The surface that the binder came to cover on its target, a Rap1a/Tai family immunity protein from Proteus, was made of loops and neighboring helices, with a mixture of charged, polar and hydrophobic side chains. The binder was an antibody Fv. Every structure and binding effect described here was predicted by computer, and none was measured.

Target sequence: MKKIIFLILLTISPSAFSSAYTAGEIKRFAIASNKAYTKGELSNKELMEASIFQGYVAGIYDSGEGIYYCPPIDATLVTLNKGVIKYILNNRVPDSSSGMSLVVKSLMSAFPCGR

Starting binder: VH: QVQLVQSGAEVKKPGSSVKVSCKASGYTYTGYILHWVRQAPGQGLEWIGYIIPEDGILEYNQKFKDKATITADESTNTAYMELSSLRSEDTAVYYCARTIGIEKYWGQGTLVTVSS VL: DIQMTQSPSTLSASVGDRVTITCSASSSVTNLHWYQQKPGKAPKLLIYTVSNLASGVPARFSGSGSGTEFTLTISSLQPDDFATYYCHQTTSTPFTFGQGTKVEVK

The two are predicted to dock like this:
């Protein structure tokens, strides 16, 4: 019984849940997404990056909404994306850090759960 | 708690303009959306547009793009909507509404009557 | 634009009745809300994001649905529930309301 519990705890290592993208990659995708909102001409690569950004932000939002960040219930996906872009453009985060952490921090900054 | 207080009722002639105000009082909180919604007499609700003052994001229902101008003054915690070139069909109650997280706050409404 | 159509437009009911109001969207929506409005008053949020009760809303109210079809249910109508009800989508701009359903005394 005690050995089984100890082995189970060792197999729940946080390192197994590393982010699919780095913060540097998310910053690049955010720049492409921002270019789309400001009517820049996008290359095929930039269109792909903007689309990845939007899907990534949406997925992270869905997993932590009401727990870590509290956007208005009538916010749109555009609202969420613009909030994340604003944070990324105004803050310095190491490129090698987690892309997921960057998006979570961005959403927390843009849409705090304050009372 | 947030309270939204709107400016008083207005009676206007066709072709004139009106500016409706919406002042928030109580605890001030950033990261909100402020909407304007109208309701013509005996009719349903119609969304005009919104402003997110912190981010400067502003969107209009295309129907009202040339009718309404939405602004905000964060220093006084007051939002405004100006209606131009008023017509009789602009007669309605105009509501402001603020969404903060899961909470929705409404002003009391401002009746704008346009009559010749 | 996403059009919201409510049914019925008017509903006559008695206290204690189970009341069901439907809302149909012209395309798929996710951010679907329900409002109650009484004469001379601002709308009041009842249900947000399909099925979540707003603060202070009695448990007799519930919401359900997905895609393009949504339902507001009042399990046992009370005197305070005679009002007009609106569905409202905030999935994409322009945000739109249903035309309203008036629940009135039978």
């Amino acid at each position: 019984m005690k050995k089984i519990i100890f082995l189970i705890l060792l197999t729940i290592s946080p390192s197994a849940f590393s982010s699919a993208y780095t913060a540097g990659e998310i910053k690049r995708f955010a720049i492409a997404s921002n270019k789309a909102y400001t009517k820049g001409e996008l290359s095929n690569k930039e269109l792909m990056e903007a689309s990845i950004f939007q899907g990534y932000v949406a997925g992270i939002y869905d997993s932590g909404e009401g727990i870590y960040y509290c956007p208005p219930i009538d916010a749109t996906l555009v609202t969420l994306n613009k909030g994340v872009i604003k944070y990324i453009l105004n803050n310095r985060v190491p490129d090698s850090s987690s892309g997921m952490s960057l998006v979570v921090k961005s959403l927390m900054s843009a849409f705090p759960c304050g009372r | 708690q947030v309270q939204l207080v709107q400016s008083g009722a207005e009676v206007k002639k066709p072709g004139s303009s009106v500016k409706v105000s919406c002042k928030a009082s109580g605890y001030t909180y950033t990261g909100y959306i402020l909407h304007w919604v109208r309701q013509a007499p005996g009719q349903g609700l119609e969304w005009i547009g919104y402003i997110i003052p912190e981010d400067g994001i502003l969107e209009y229902n295309q129907k009202f793009k040339d009718k309404a101008t939405i602004t905000a003054d964060e220093s006084t915690n007051t939002a405004y909507m100006e209606l131009s070139s008023l017509r009789s069909e602009d007669t309605a109650v105009y509501y402001c509404a603020r969404t903060i997280g899961i909470e929705k706050y409404w002003g009391q409404g401002t009746l704008v009557t346009v009559s010749s | 634009d996403i059009q919201m159509t409510q049914s019925p437009s008017t509903l006559s009911a008695s206290v204690g009745d189970r009341v069901t109001i439907t809302c149909s969207a012209s395309s798929s929506v996710t951010n679907l809300h329900w409002y109650q409005q009484k004469p001379g008053k601002a709308p009041k949020l009842l249900i947000y994001t399909v099925s979540n009760l707003a603060s202070g809303v009695p448990a007799r109210f519930s919401g359900s649905g997905s895609g393009t079809e949504f339902t507001l249910t009042i399990s046992s109508l009370q005197p305070d529930d005679f009002a007009t009800y609106y569905c409202h989508q905030t999935t994409s701009t322009p945000f739109t309301f249903g035309q309203g359903t008036k629940v009135e005394v039978k």

Binder residues are marked HC for the heavy chain or LC for the light chain, and unmarked numbered residues belong to the target. Numbering runs sequentially along each chain. Each step altered the working design, meaning the best design found so far.

The first step changed HC Ile52 to Leu in CDR-H2. The starting binder could not be placed reliably on the target, so the isoleucine had no assignable contacts. Predicted affinity after the substitution: reduced. The variant's placement was also uncertain, leaving the loss unexplained, and the starting design stayed.

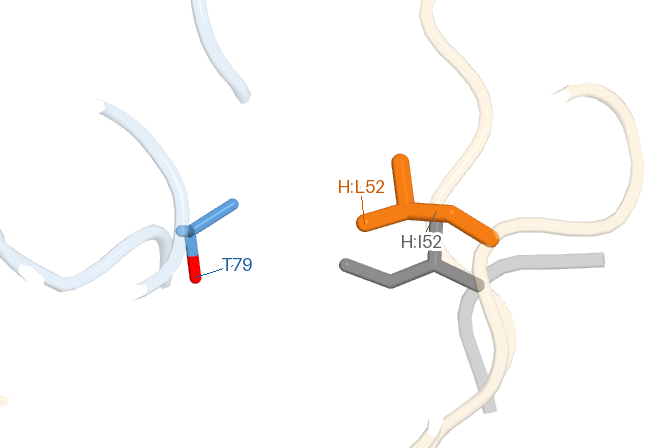
HC Ile52 to Leu near Thr79, with the old side chain gray, the new one orange and the target's residues blue. Each close-up shows one of several predicted models, with close polar atoms joined by dashes; the description keeps to bonds found in a majority of the models.

Next came HC Thr99 to Phe in CDR-H3, exchanging a small polar residue with no known partners for an aromatic one. In a word, the prediction was worse. No dependable pose emerged to show why, and threonine was retained.

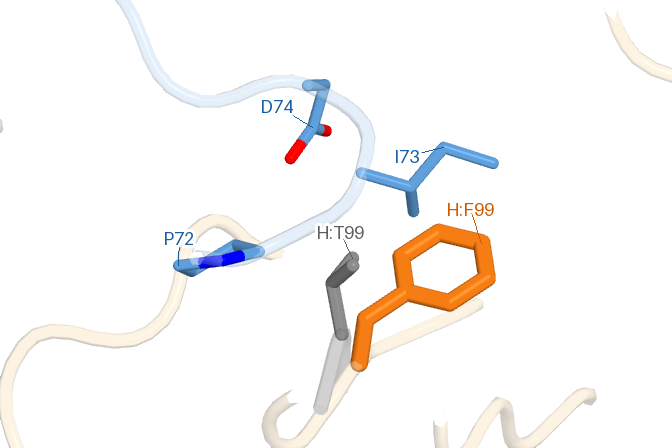
HC Thr99 to Phe beside the target's Pro72, Ile73 and Asp74.

The following step changed the same residue, HC Thr99, to Tyr, whose ring carries a hydroxyl. On this prediction, the substitution would make binding weaker. Its contacts were again unresolved, and it was dropped.

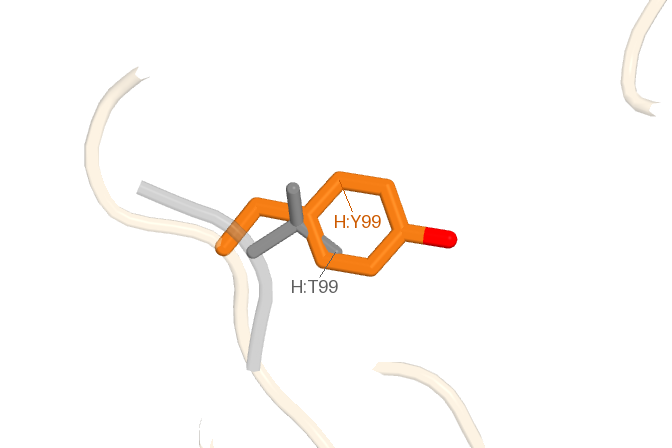
HC Thr99 to Tyr, with the old binder laid onto the new pose and no target residue near enough to draw.

HC Tyr27 to Phe in CDR-H1 was then paired with LC Tyr48 to Asp in the framework. Neither tyrosine had established contacts. Relative to the working design, the pair gave a poorer predicted binder. With no trustworthy structure and both changes made together, neither could be singled out, and both were discarded.

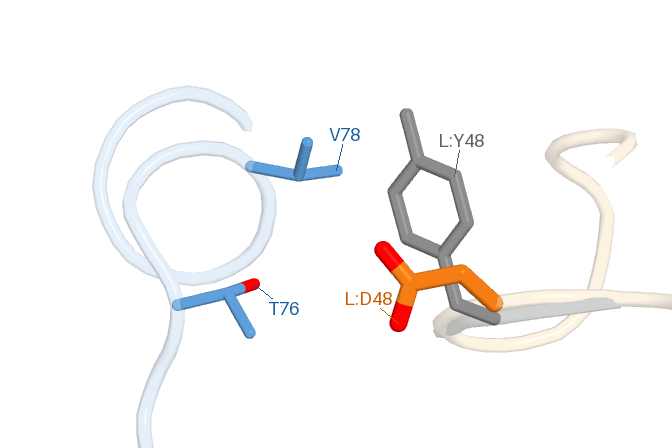
LC Tyr48 to Asp near Thr76 and Val78, with the old binder laid onto the new pose.

Another step combined HC Lys104 to Asn in CDR-H3 with LC Tyr48 to Ile, removing a charge and a ring whose partners were undefined. Predicted affinity afterward: reduced. The binding geometry remained too uncertain to supply a reason, and the starting sequence was still the working design.

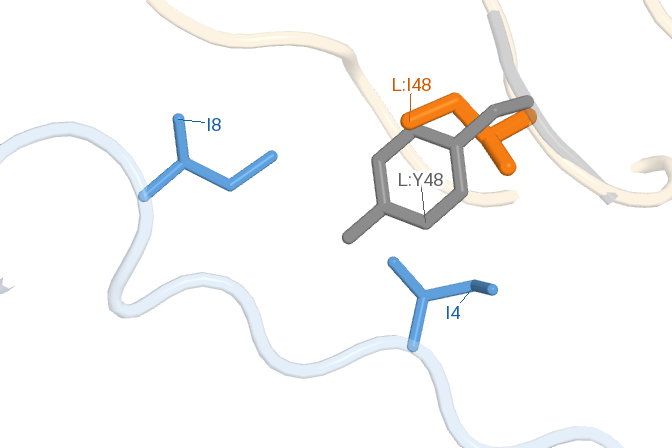
LC Tyr48 to Ile near the target's Ile4 and Ile8, with the old binder superposed on the new pose.

HC Gly31 to Arg placed a long, positive side chain at a CDR-H1 position with no known contacts. Summed up in a word, the computed result was better. The binder now had a credible pose, in which the arginine donated a hydrogen bond to the backbone of Ala110 and lay against Ala110 and Phe111. Exposed carbonyls at the end of a helix suit a positive donor, which may have helped settle the binder. The substitution was kept.

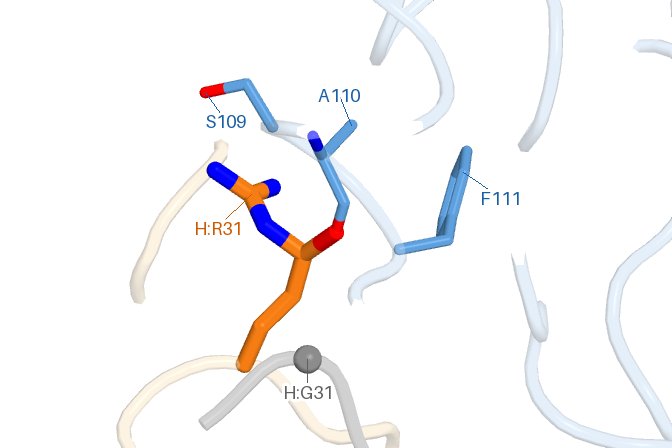
HC Gly31 to Arg alongside Ser109, Ala110 and Phe111.

In CDR-H2, HC Asp55 to Trp replaced a residue that rested on Lys86 and formed a salt bridge with it. On this prediction, binding would be stronger. The tryptophan spread across Thr79, Gly83, Lys86, Ala110 and Phe111, while HC Arg31 lost its hydrogen bond to Ala110 and its contact with Phe111. A helical glycine such as Gly83 leaves room for a flat ring, and covering that patch probably outweighed the lost interactions. Tryptophan joined the working design.

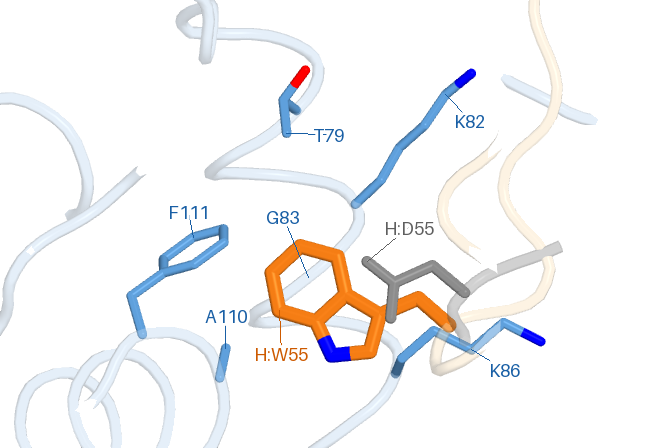
HC Asp55 to Trp among Thr79, Lys82, Gly83, Lys86, Ala110 and Phe111.

HC Gly101 to Ala added a methyl group in CDR-H3, where the glycine made a backbone-to-backbone hydrogen bond with Ile73. Against the working design, the variant was modelled as a poorer binder. Alanine preserved that bond and gained nothing, so the contacts did not explain the decline. Glycine stayed.

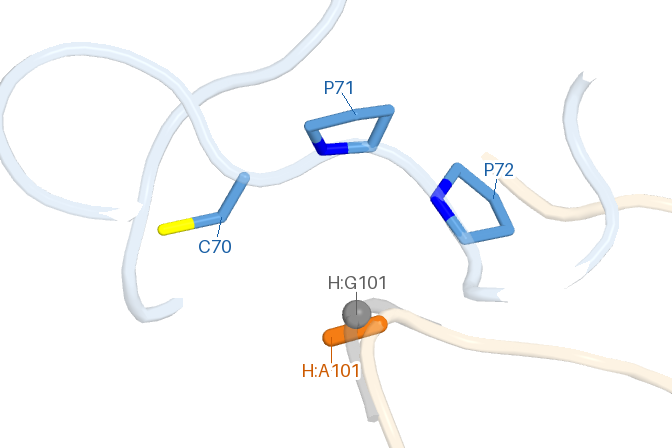
HC Gly101 to Ala next to Cys70, Pro71 and Pro72.

HC Gly101 to Tyr put a much larger side chain on the same backbone link to Ile73. Predicted affinity after this substitution: improved. The bond persisted, and the tyrosine also leaned on Cys70. Since alanine had not helped, the benefit probably came from reaching the target surface rather than from simply replacing a flexible glycine. Tyrosine was carried forward.

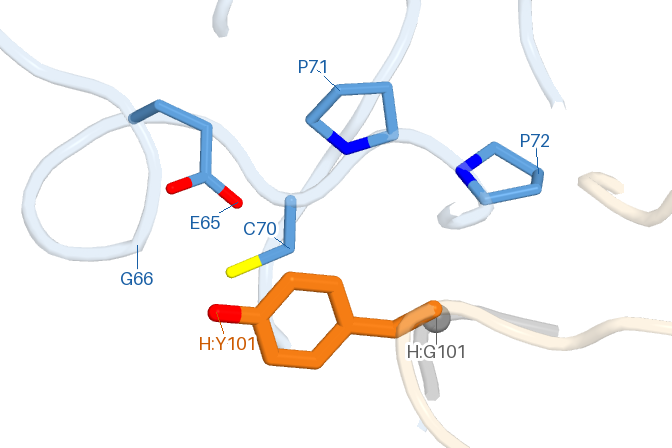
HC Gly101 to Tyr with Glu65, Gly66, Cys70, Pro71 and Pro72.

The next step combined HC Arg31 to Gly with HC Ile52 to Leu. By then the arginine was hydrogen bonded to the backbone of Ser109 and lay against Ala110 and Pro112, while the isoleucine only grazed Thr79. The predicted verdict, in a word, was better, and both substitutions were kept.

HC Leu52 settled against Phe111, whereas HC Gly31 merely brushed Pro72, Ala110 and Phe111. Elsewhere in CDR-H2, HC Glu54 gained contact with Ala110, HC Trp55 with Leu80 and HC Ile57 with Thr79, although LC His33 parted from Ile73. A closer fit of CDR-H2 was the likely reason. Leucine had been unfavorable in the starting design, so its value may have depended on its neighbors, but this step could not apportion the credit.

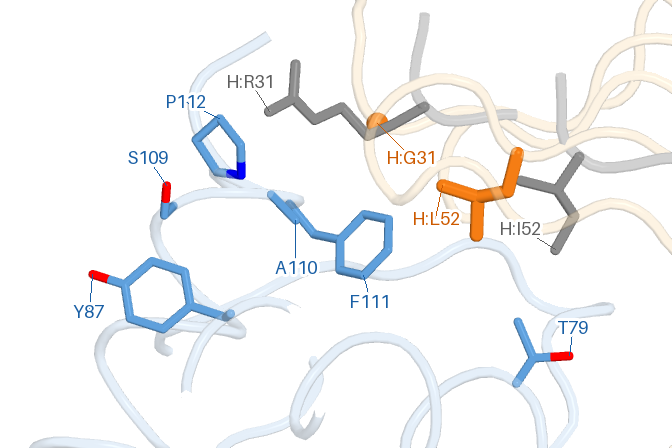
HC Arg31 to Gly and HC Ile52 to Leu amid Thr79, Tyr87, Ser109, Ala110, Phe111 and Pro112.

LC Asn31 to Phe altered a CDR-L1 residue that skimmed Ile73 and Ala75. On this prediction, binding would be about the same. The ring made only glancing contact with Ile73, and the backbone of HC Trp55 lost a hydrogen bond to Lys86. Hydrophobic bulk at this edge apparently buried too little to matter, and it was not adopted.

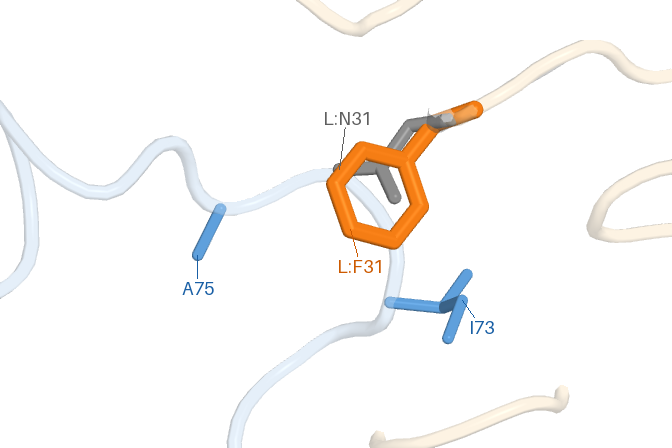
LC Asn31 to Phe near Ile73 and Ala75.

HC Tyr29 to Ser in CDR-H1 came together with LC Phe95 to His in CDR-L3. The tyrosine had rested on Arg115 and the phenylalanine on Thr76. Relative to the working design, the pair made a better predicted binder, and both were retained.

LC His95 sat against Asp74 and hydrogen bonded to its backbone, while HC Tyr50 gained a hydrogen bond to the backbone of Thr76 and contact with Thr79. HC Ser29 had no lasting partner, and HC Ile100 let go of Arg115. Satisfying backbone groups in the target's loop plausibly mattered more than holding Arg115, though neither substitution was tested alone.

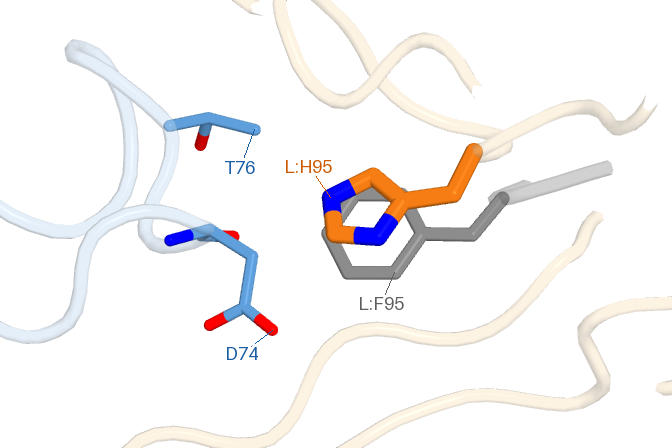
LC Phe95 to His beside Asp74 and Thr76.

HC Gly56 to Asp introduced a negative charge in CDR-H2, where the glycine lightly touched Lys86. Expected affinity afterward: essentially unchanged. The aspartate bonded to Lys86 through its own backbone but formed no salt bridge, suggesting that nearby opposite charges were not enough. The working design kept glycine.

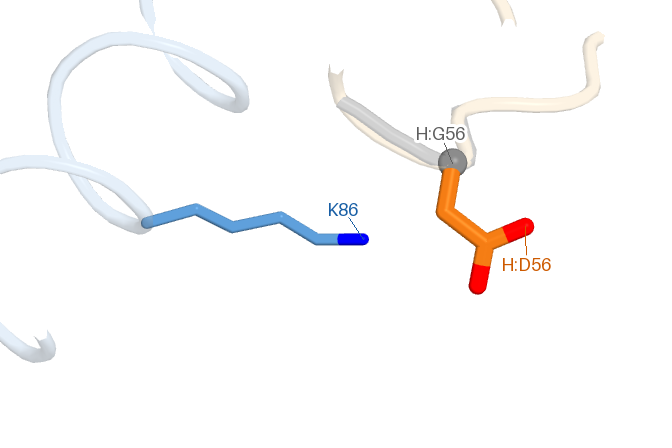
HC Gly56 to Asp next to Lys86.

HC Tyr101 to Arg replaced a ring that now lay across Glu65, Gly66 and Cys70, with a hydrogen bond to Glu65 as well as the backbone link to Ile73. In one word, the prediction was worse. Arginine held on to Cys70 and Ile73 but lost Glu65 and Gly66, and HC Trp55 slipped off Leu80. Despite its complementary charge, it did not pair with Glu65, so the flat ring and hydroxyl seemed the better fit. Tyrosine remained.

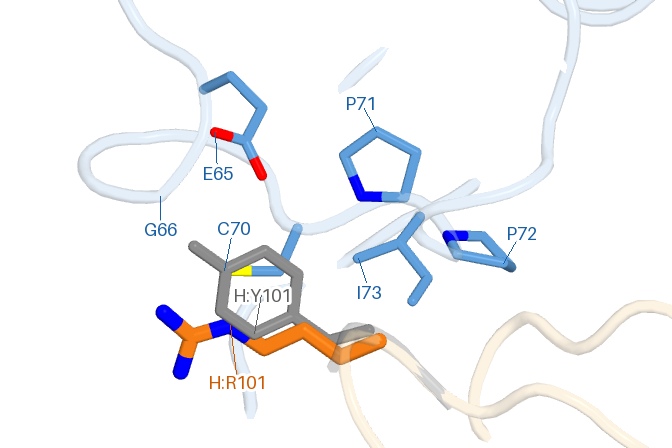
HC Tyr101 to Arg with Glu65, Gly66 and the stretch from Cys70 to Ile73.

HC Thr99 to Pro changed a residue that by now nestled against Pro72 and Asp74 and hydrogen bonded to the latter. On this prediction, binding would be far weaker. The variant could no longer be placed reliably and was set aside. Proline cannot donate a hydrogen bond and constrains the backbone, either of which could have disrupted CDR-H3. Together with the earlier aromatic substitutions, this suggested a preference for a small donor.

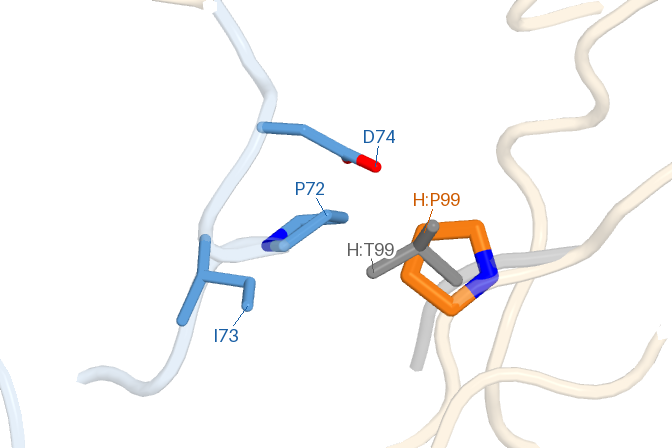
HC Thr99 to Pro near Pro72, Ile73 and Asp74, with the variant laid onto the earlier design's pose.

HC Tyr101 to Phe was then combined with LC Tyr48 to Ile. The former tyrosine engaged Glu65, Gly66, Cys70 and the backbone of Ile73, and the latter pressed against Ile73. Compared with the working design, this was a far poorer predicted binder, and it was rejected.

The pose shifted, leaving HC Phe101 touching only Gly66 and LC Ile48 without a stable contact. HC His35 also lost its packing against Asp74, HC Glu54 against Ala110 and HC Trp55 against Leu80. Losing the hydroxyl, the ring beside Ile73 or both may have unseated the binder, but the effects could not be separated.

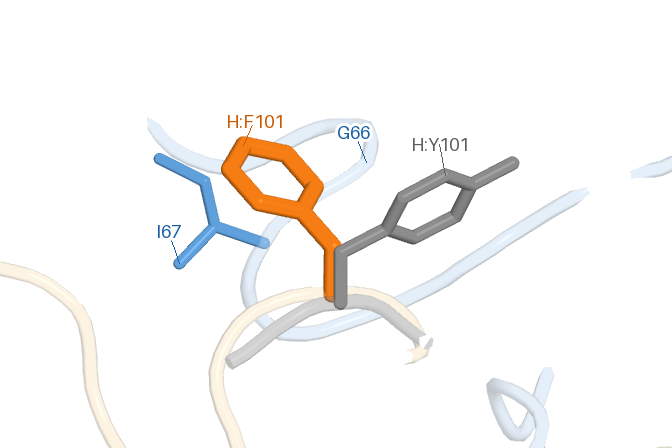
HC Tyr101 to Phe near Gly66 and Ile67, with the old binder laid onto the new pose.

The best design overall therefore carried HC Tyr29 to Ser, HC Ile52 to Leu, HC Asp55 to Trp, HC Gly101 to Tyr and LC Phe95 to His, with HC Gly31 restored. It was predicted to bind far better than the start, through a confidently modelled interface.

Final binder: VH: QVQLVQSGAEVKKPGSSVKVSCKASGYTSTGYILHWVRQAPGQGLEWIGYILPEWGILEYNQKFKDKATITADESTNTAYMELSSLRSEDTAVYYCARTIYIEKYWGQGTLVTVSS VL: DIQMTQSPSTLSASVGDRVTITCSASSSVTNLHWYQQKPGKAPKLLIYTVSNLASGVPARFSGSGSGTEFTLTISSLQPDDFATYYCHQTTSTPHTFGQGTKVEVK

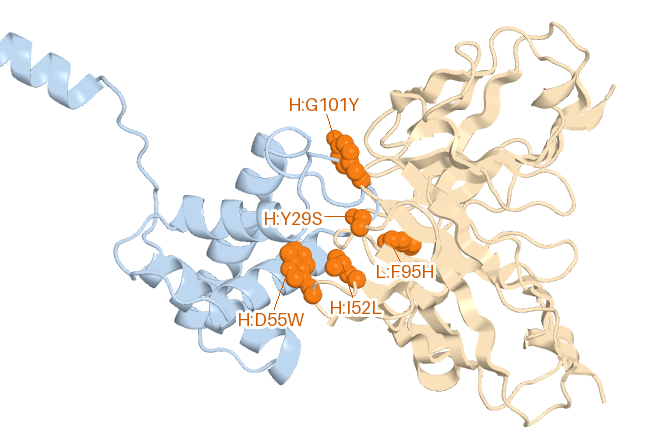
The whole final complex, with the target pale blue, the binder pale orange and the side chains that differ from the start as orange spheres.

The predictions favored a binder that covered the target's helices with hydrophobic side chains: a broad ring at HC Trp55 over Leu80, Gly83, Ala110 and Phe111, supported by HC Leu52 and HC Ile57. Beside these, HC Tyr50 hydrogen bonded to Thr76 and Thr79, and HC Glu59 paired with Lys82.

Along the target's loop, they favored well-placed polar groups. Asp74 was held by a small donor at HC Thr99, by HC His35 and LC His95, and by the positive charge of HC Lys104. Ile73 was flanked by HC Ile102 and LC Tyr48 and bonded to the backbone of HC Tyr101, whose hydroxyl-bearing ring reached Glu65.

The predictions disfavored aromatics or proline in place of HC Thr99, alanine or arginine at HC position 101, and every paired change that removed LC Tyr48, including the one with HC Phe101. Adding bulk at LC Asn31 or charge at HC Gly56, on the rim of the interface, brought no predicted gain.